# Nanobody edits against a bacterial PIN domain nuclease

The surface this nanobody covered on its target, a bacterial PIN domain nuclease, was mostly helical, with hydrophobic side chains lying among charged and polar ones.

Target sequence: MKKKFLIDTDIIIYWLANKYPSIDLRMKQAGRKSVFISSITVAELYFGAYNSVRKEENLGVAEGLLAKIDIVPFDEKAGKYFGEMKASLKRKGRIISDSDIFIAATAFSNNLILVTNNEEHFGRIKNLTIENWAS

Starting nanobody: QVQLQESGGGLVQAGGSLRLSCAASGSTSNIYTMGWYRQAPGKQRELVAAILGSIFESYANSVKGRFTISRDNAANTVYLQMNSLKPEDTAVYYCNVRLFSPSFNARSYWGQGTQVTVSS

This is the structural model for those sequences.
């Protein structure tokens, strides 16, 4: 079965900034049909652009990427996993942000490998497959 | 500051080929997109081809199958291989690079342009 990846927001930002060459290498190795972002990442990129001094230029960055990369929406199936994951993390006292749980639930419900540089936070989620392309 | 140096333009017969090059120098570490635009007299500047990272290529419909964009990351250089040239490809071709930082500080830089003339 060919591996498919959901790229978290921080990894996308590092990739666009060319901060870690390993990210672009792994993107190329996976191929454009095997890399995805969450609709939550779309929202975060637009927030970053609208909250910036150079709004027009940063909107161009966001829209340029979004025209090319496949987007996975947050849906009812992912919502069930979000609820289960958040309740489990709360019971264990191991809180992570709602944005991270939305992204994790999207990855899990679609059988995608989550690509993140925050292995500690996402490692708290049982049965989630994680890779770090920034290392 | 990024400086762009274009080369490879000129006069060519219809059906011929040219290869454009654009070398970027200066503060080039955070270039995320490199590309080519063109402007014919009396027309608006239009995208010809761009490459985002090493994975996402895009082409204007009018050049698909004839033009190929590539980049050499070690040399910070982008190329446009133009085959099966037509008179309607006659234009000034501009190199463009786009930079991005995690602080959302996007920048864009343009070359001076190189003339491509395709005779019938």
């Amino acid at each position: 079965m060919k591996k498919k990846f959901l790229i978290d927001t921080d990894i996308i930002i590092y990739w666009l900034a060319n901060k870690y060459p390993s990210i672009d290498l792994r993107m190329k190795q996976a191929g454009r049909k095997s890399v995805f972002i969450s609709s939550i990442t779309v929202a975060e990129l637009y927030f970053g652009a609208y909250n910036s001094v150079r709004k027009e230029e940063n909107l161009g960055v966001a829209e340029g990427l979004l025209a090319k990369i496949d987007i996975v929406p947050f849906d009812e199936k992912a919502g069930k996993y979000f609820g289960e994951m958040k309740a489990s993390l709360k019971r264990k006292g191991r809180i992570i942000s709602d944005s991270d749980i939305f992204i994790a639930a999207t990855a899990f419900s679609n059988n995608l490998i989550l690509v993140t540089n925050n292995e500690e936070h996402f490692g708290r989620i049982k049965n989630l497959t994680i890779e770090n392309w920034a290392s | 500051q990024v400086q762009l140096q274009e080369s490879g333009g000129g006069l060519v017969q219809a059906g011929g080929s040219l290869r454009l090059s654009c070398a970027a120098s200066g503060s080039t570490s955070n270039i995320y997109t490199m590309g080519w635009y063109r402007q014919a007299p009396g027309k608006q500047r239009e995208l010809v081809a761009a490459i985002l990272g090493s994975i996402f290529e895009s082409y204007a419909n009018s050049v698909k199958g004839r033009f190929t964009i590539s980049r050499d990351n070690a040399a910070n250089t982008v190329y446009l291989q133009m085959n099966s040239l037509k008179p309607e490809d006659t234009a000034v071709y501009y190199c463009n690079v786009r930079l991005f930082s995690p602080s959302f500080n996007a920048r864009s830089y343009w070359g001076q342009g190189t003339q491509v003339t395709v005779s019938s």

All structures and effects on binding came from computation, and none was measured. Residues are numbered sequentially along each chain, not by an antibody scheme. Edits always refer to the binder, and each mutant was compared with the parent, the best design up to that point.

## 1. S101T

S101, in CDR3, only grazed the target's A17. With threonine there, computed binding was essentially unchanged, and the parent was kept. T101 stayed just as peripheral, and a new hydrogen bond from the binder's N30 to the backbone of target A17 brought no evident benefit.

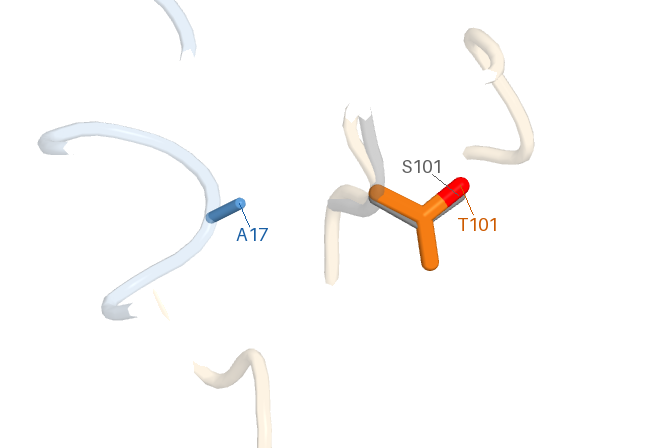
S101T beside target A17, with the old side chain gray, the new one orange and target residues blue, as in all close-ups. Dashes in these pictures mark polar contacts in a single prediction; only those that persist from model to model count as bonds in the text.

## 2. S108K

S108, in CDR3, had no steady contact with the target. Predicted affinity held level with lysine, so the edit was left behind. K108 made no lasting contact either, which probably left its charge with little to act on.

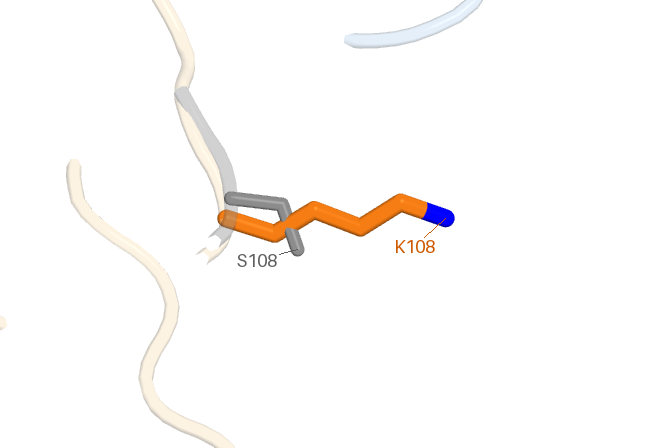
S108K, with no target residue near enough to draw.

## 3. L52A

L52, in CDR2, lay against the target's W15 and L65. Computed binding went down with alanine, and leucine stayed. A52 merely brushed W15, although the binder's Y32 now packed there. A methyl group was probably too small to cover this hydrophobic patch.

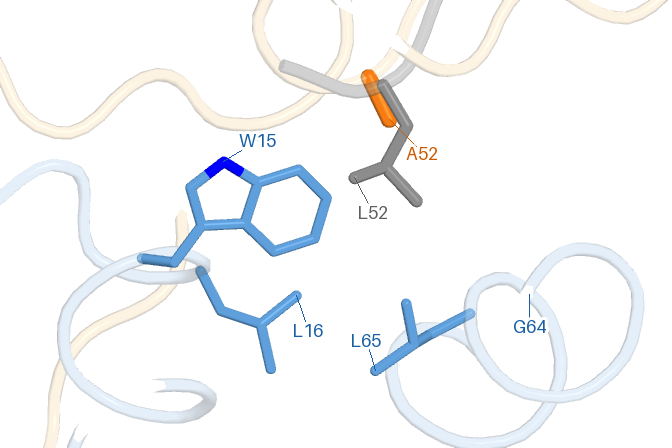
L52A with target W15, L16, G64 and L65.

## 4. P102T

P102, in CDR3, rested on the target's I13 and A17. Predicted affinity rose with threonine, and this mutant became the parent. T102 kept I13 and exchanged A17 for Y14. Reaching the aromatic ring may have helped, as may freeing the loop from proline's constraint.

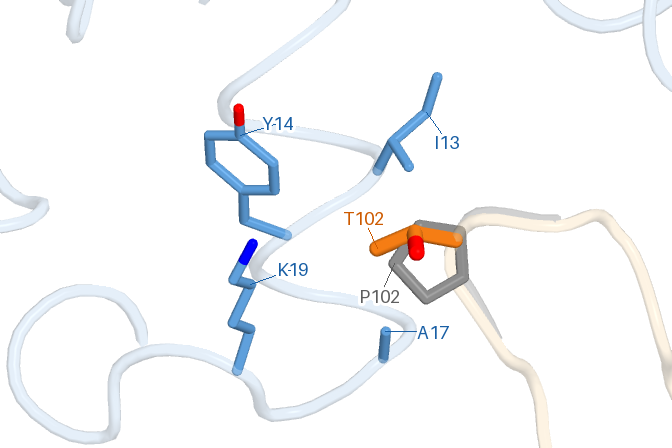
P102T with target I13, Y14, A17 and K19.

## 5. S54R

S54, in CDR2, hydrogen-bonded to the target's D24 through both backbone and side chain. Arginine sent computed binding sharply down and was discarded. The mutant could not be placed reliably on the target. Although arginine can pair with aspartate, it may have been too long for this close fit, with target K28 also nearby.

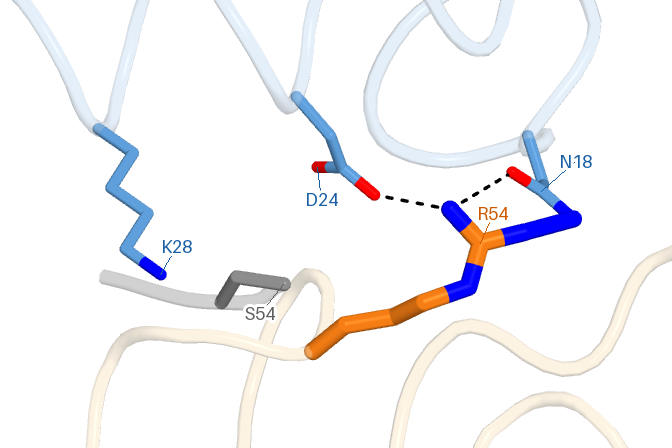
S54R with target N18, D24 and K28.

## 6. S29D, N30S, L52I and A106Y

In CDR1, the backbone of S29 bonded to target N18, while N30 skimmed target L16, A17 and N18. L52 covered target W15 and L65. A106, in CDR3, packed on target E57 and N58, its backbone bonding to target R54.

Predicted affinity fell, and the parent stood. D29 lost the N18 bond, S30 remained marginal, and I52 held only W15, with the binder's F56 picking up L65. Y106 lay on target E57 and V61 without the R54 bond, and the binder's R107 no longer packed on R54. The lost hydrogen bonds were plausible causes, but no edit was isolated.

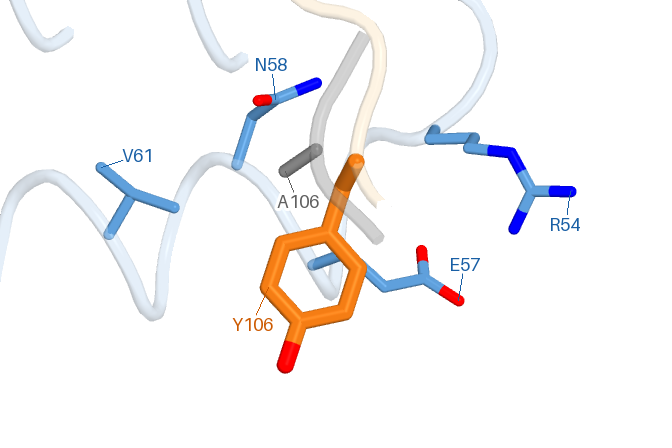
A106Y with target R54, E57, N58 and V61.

## 7. S54N, E57K, F104L and N105Y

In CDR2, S54 bonded to target D24, and the binder's E57 lay lightly against target R32. In CDR3, F104 nestled among target I13, G48, A49 and N58, its backbone bonding to N58, while N105 grazed target R54 and N58.

Computed binding went down steeply, and all the edits were dropped. No dependable pose emerged. Disturbing the D24 bonds, putting lysine near arginine or removing a well-packed ring could each have contributed.

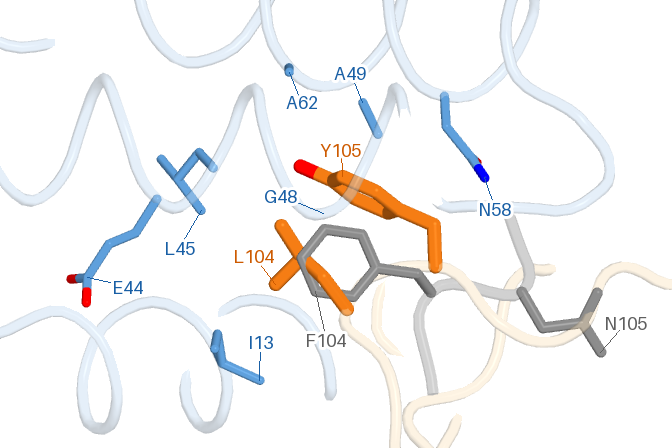
F104L and N105Y with target I13, E44, L45, G48, A49, N58 and A62.

## 8. I55L

I55, in CDR2, packed against target W15, M27, G31 and R32. Leucine left predicted affinity about where it was, and the parent was retained. L55 met the same residues, while the binder's S54 gained packing on target K28. The site seemed to accept either branching pattern.

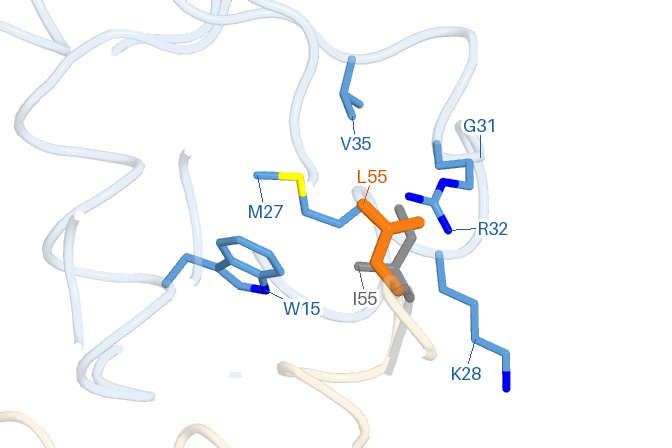
I55L with target W15, M27, K28, G31, R32 and V35.

## 9. A106P

A106 sat on target E57 and N58 and made a backbone hydrogen bond to target R54. With proline, computed binding went down, so alanine remained. P106 added packing on target R54 and V61, and the binder's N105 bonded to R54. However, the backbone bond vanished, as did the packing of F104 on target A49 and of R107 on R54. The ring probably nudged CDR3 out of its preferred fit.

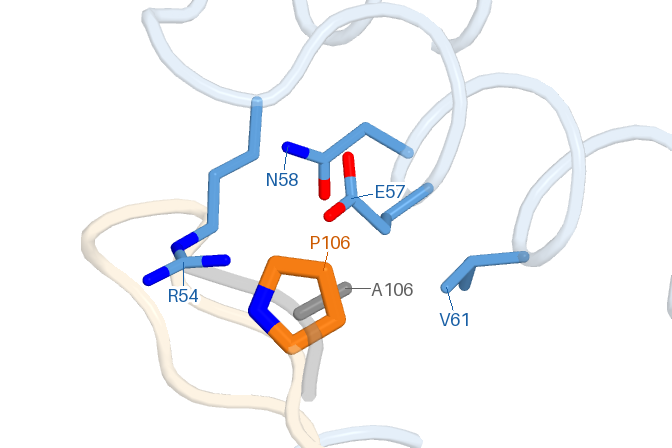
A106P with target R54, E57, N58 and V61.

## 10. N30R, I31V, F56Y and R107Q

In CDR1, N30 skimmed target L16, A17 and N18, and I31 just reached N18. F56, in CDR2, packed on target W15, R32, K68 and I69. R107, in CDR3, leaned on target R54 despite their like charges.

Predicted affinity fell a long way, and the mutant was set aside. R30 and V31 stayed peripheral, Y56 lost I69, and Q107 hardly reached R54. A hydroxyl may have suited the patch around I69 poorly, but these modest contact changes did not explain so large a fall or single out an edit.

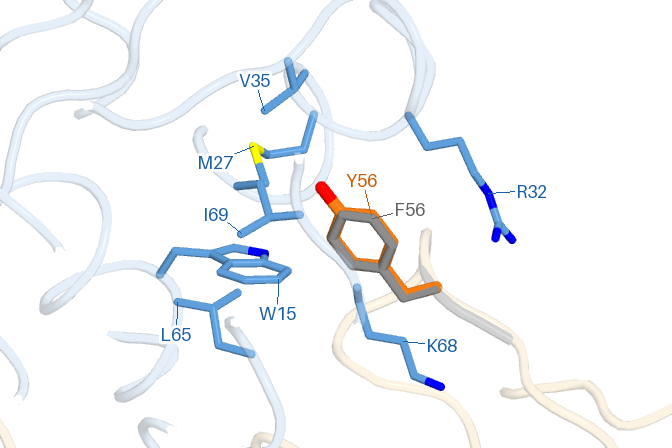
F56Y with target W15, M27, R32, V35, L65, K68 and I69.

## 11. L52R

In the parent, L52 still covered target W15 and L65. Computed binding went far down with arginine, which was not kept. The model found no trustworthy pose. A long, charged side chain probably fitted badly on a hydrophobic patch bordered by target K68.

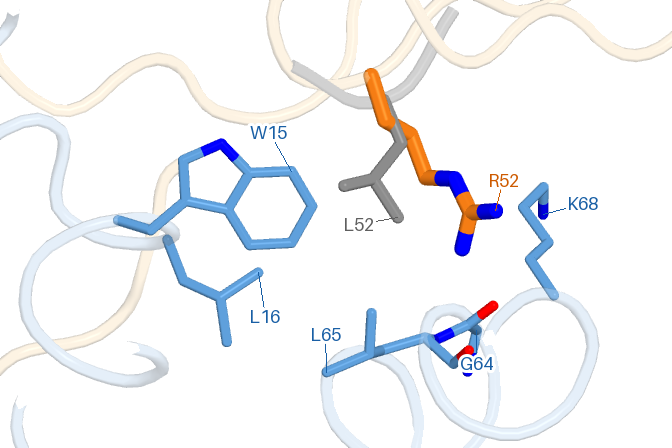
L52R laid onto the parent's pose, with target W15, L16, G64, L65 and K68.

## 12. T33Y

T33, in CDR1, made no lasting contact with the target. Tyrosine raised predicted affinity, giving a new parent. Y33 had no steady target contact either, but the binder's F100 gained packing on target I13. The ring may have supported CDR3 from within the nanobody, though the contacts did not establish this.

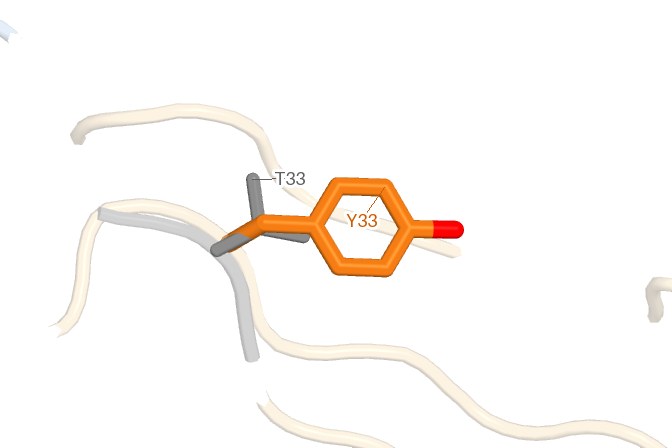
T33Y, with no target residue near enough to draw.

## 13. I55L

I55 still touched target W15, M27, G31 and R32 when leucine was tried in the parent carrying Y33. Computed binding hardly moved, and isoleucine stayed. L55 kept these partners except W15, and the binder's S54 again packed on target K28. The two isomers appeared largely interchangeable.

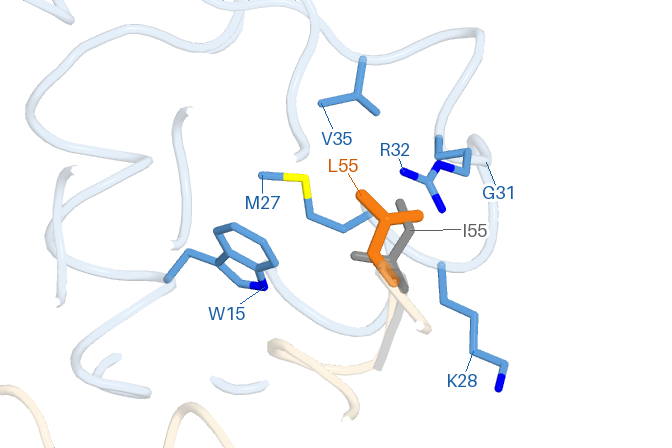
I55L with target W15, M27, K28, G31, R32 and V35.

## 14. G53Q, I55L, S58E and S101T

In CDR2, G53 grazed target W15 and D24, I55 packed on target W15, M27, G31 and R32, and S58 barely reached target K68. S101 brushed target A17.

Computed binding went up, and all the edits passed into the new parent. Q53 packed on target W15 and hydrogen-bonded to its backbone and to target N18. E58 packed on target K68 and formed a salt bridge with it. L55 added target V35, while T101 stayed marginal.

Elsewhere, the binder's N30 bonded to the backbone of target A17, the I31 backbone bonded to target N18, and S54 packed on target K28. L52 lost target L65, and the binder's E57 lost a backbone bond to target R32. Since I55L and S101T had been neutral alone, Q53 and E58 were the likelier contributors, but neither was tested separately.

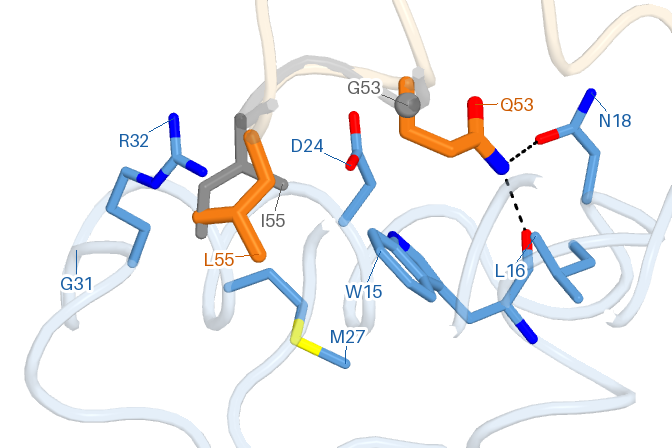
I55L and G53Q with target W15, L16, N18, D24, M27, G31 and R32.

## 15. T102M

T102 packed on target I13 and Y14. Predicted affinity was much the same with methionine, so threonine was kept. M102 also reached target A17 and K19, but the binder's F104 lost target A49, perhaps offsetting the gain. The threonine hydroxyl seemed dispensable.

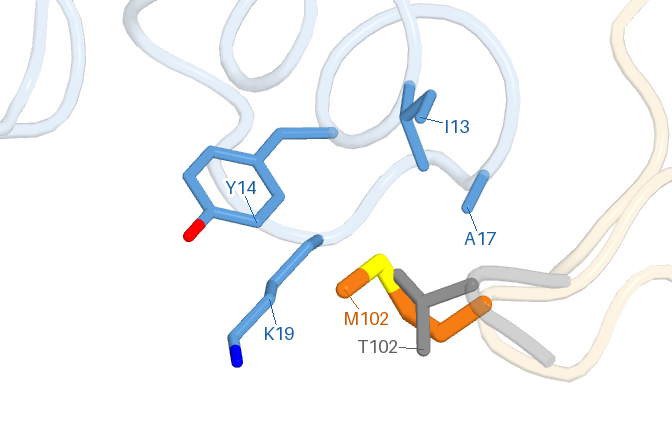
T102M with target I13, Y14, A17 and K19.

## 16. Y32I, F56H, T102S and A106L

Y32, in CDR1, packed on target L16 and V61, and F56 on target W15, R32, K68 and I69. T102 lay on target I13 and Y14, while A106 touched target E57 and N58 and bonded to target R54.

Predicted affinity fell sharply, and the parent stood. With no reliable pose, the cause remained open. Lost hydrophobic packing and crowding at binder position 106 were both plausible.

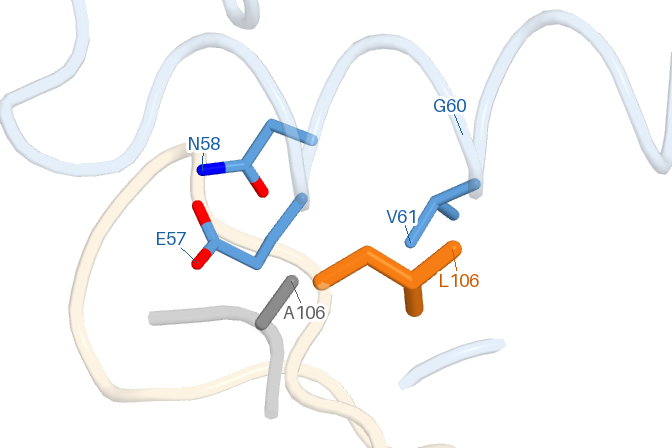
A106L laid onto the parent's pose, with target E57, N58, G60 and V61.

## The best design and what the predictions favor

Mutant 14 was the best overall, carrying T33Y, G53Q, I55L, S58E, S101T and P102T. Its modelled interface was confident, and its predicted affinity was far above that of the start.

Final nanobody: QVQLQESGGGLVQAGGSLRLSCAASGSTSNIYYMGWYRQAPGKQRELVAAILQSLFEEYANSVKGRFTISRDNAANTVYLQMNSLKPEDTAVYYCNVRLFTTSFNARSYWGQGTQVTVSS

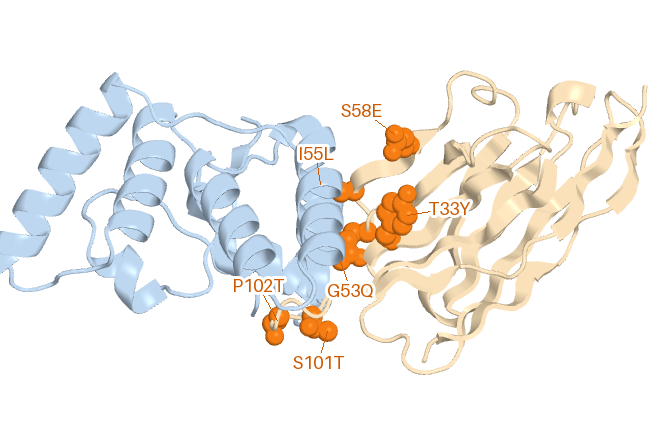
The final complex, with the target pale blue, the binder pale orange and side chains that differ from the start as orange spheres.

The predictions favored hydrophobic cover over the target's helices. Around target W15, this came from the binder's L52, leucine or isoleucine at 55, and F56. The binder's Y32 and F100 covered target L16 and V61, while F104 sat among target I13, G48, A49 and N58. Threonine or methionine at binder position 102 reached target Y14 and was preferred to proline, and tyrosine at 33 helped without steady target contact.

Polar partners completed the interface: the binder's S54 for target D24, CDR1 for target A17 and N18, and the backbone of a small A106 for target R54. As part of a group of edits, the predictions also favored Q53 against target W15 and N18, and E58 opposite target K68.

They argued against alanine or arginine at binder position 52, arginine at 54 and proline at 106. Bulky residues at 106 and replacements for Y32, F56 or F104 appeared only in combinations that lowered computed binding, so the case against them was less certain.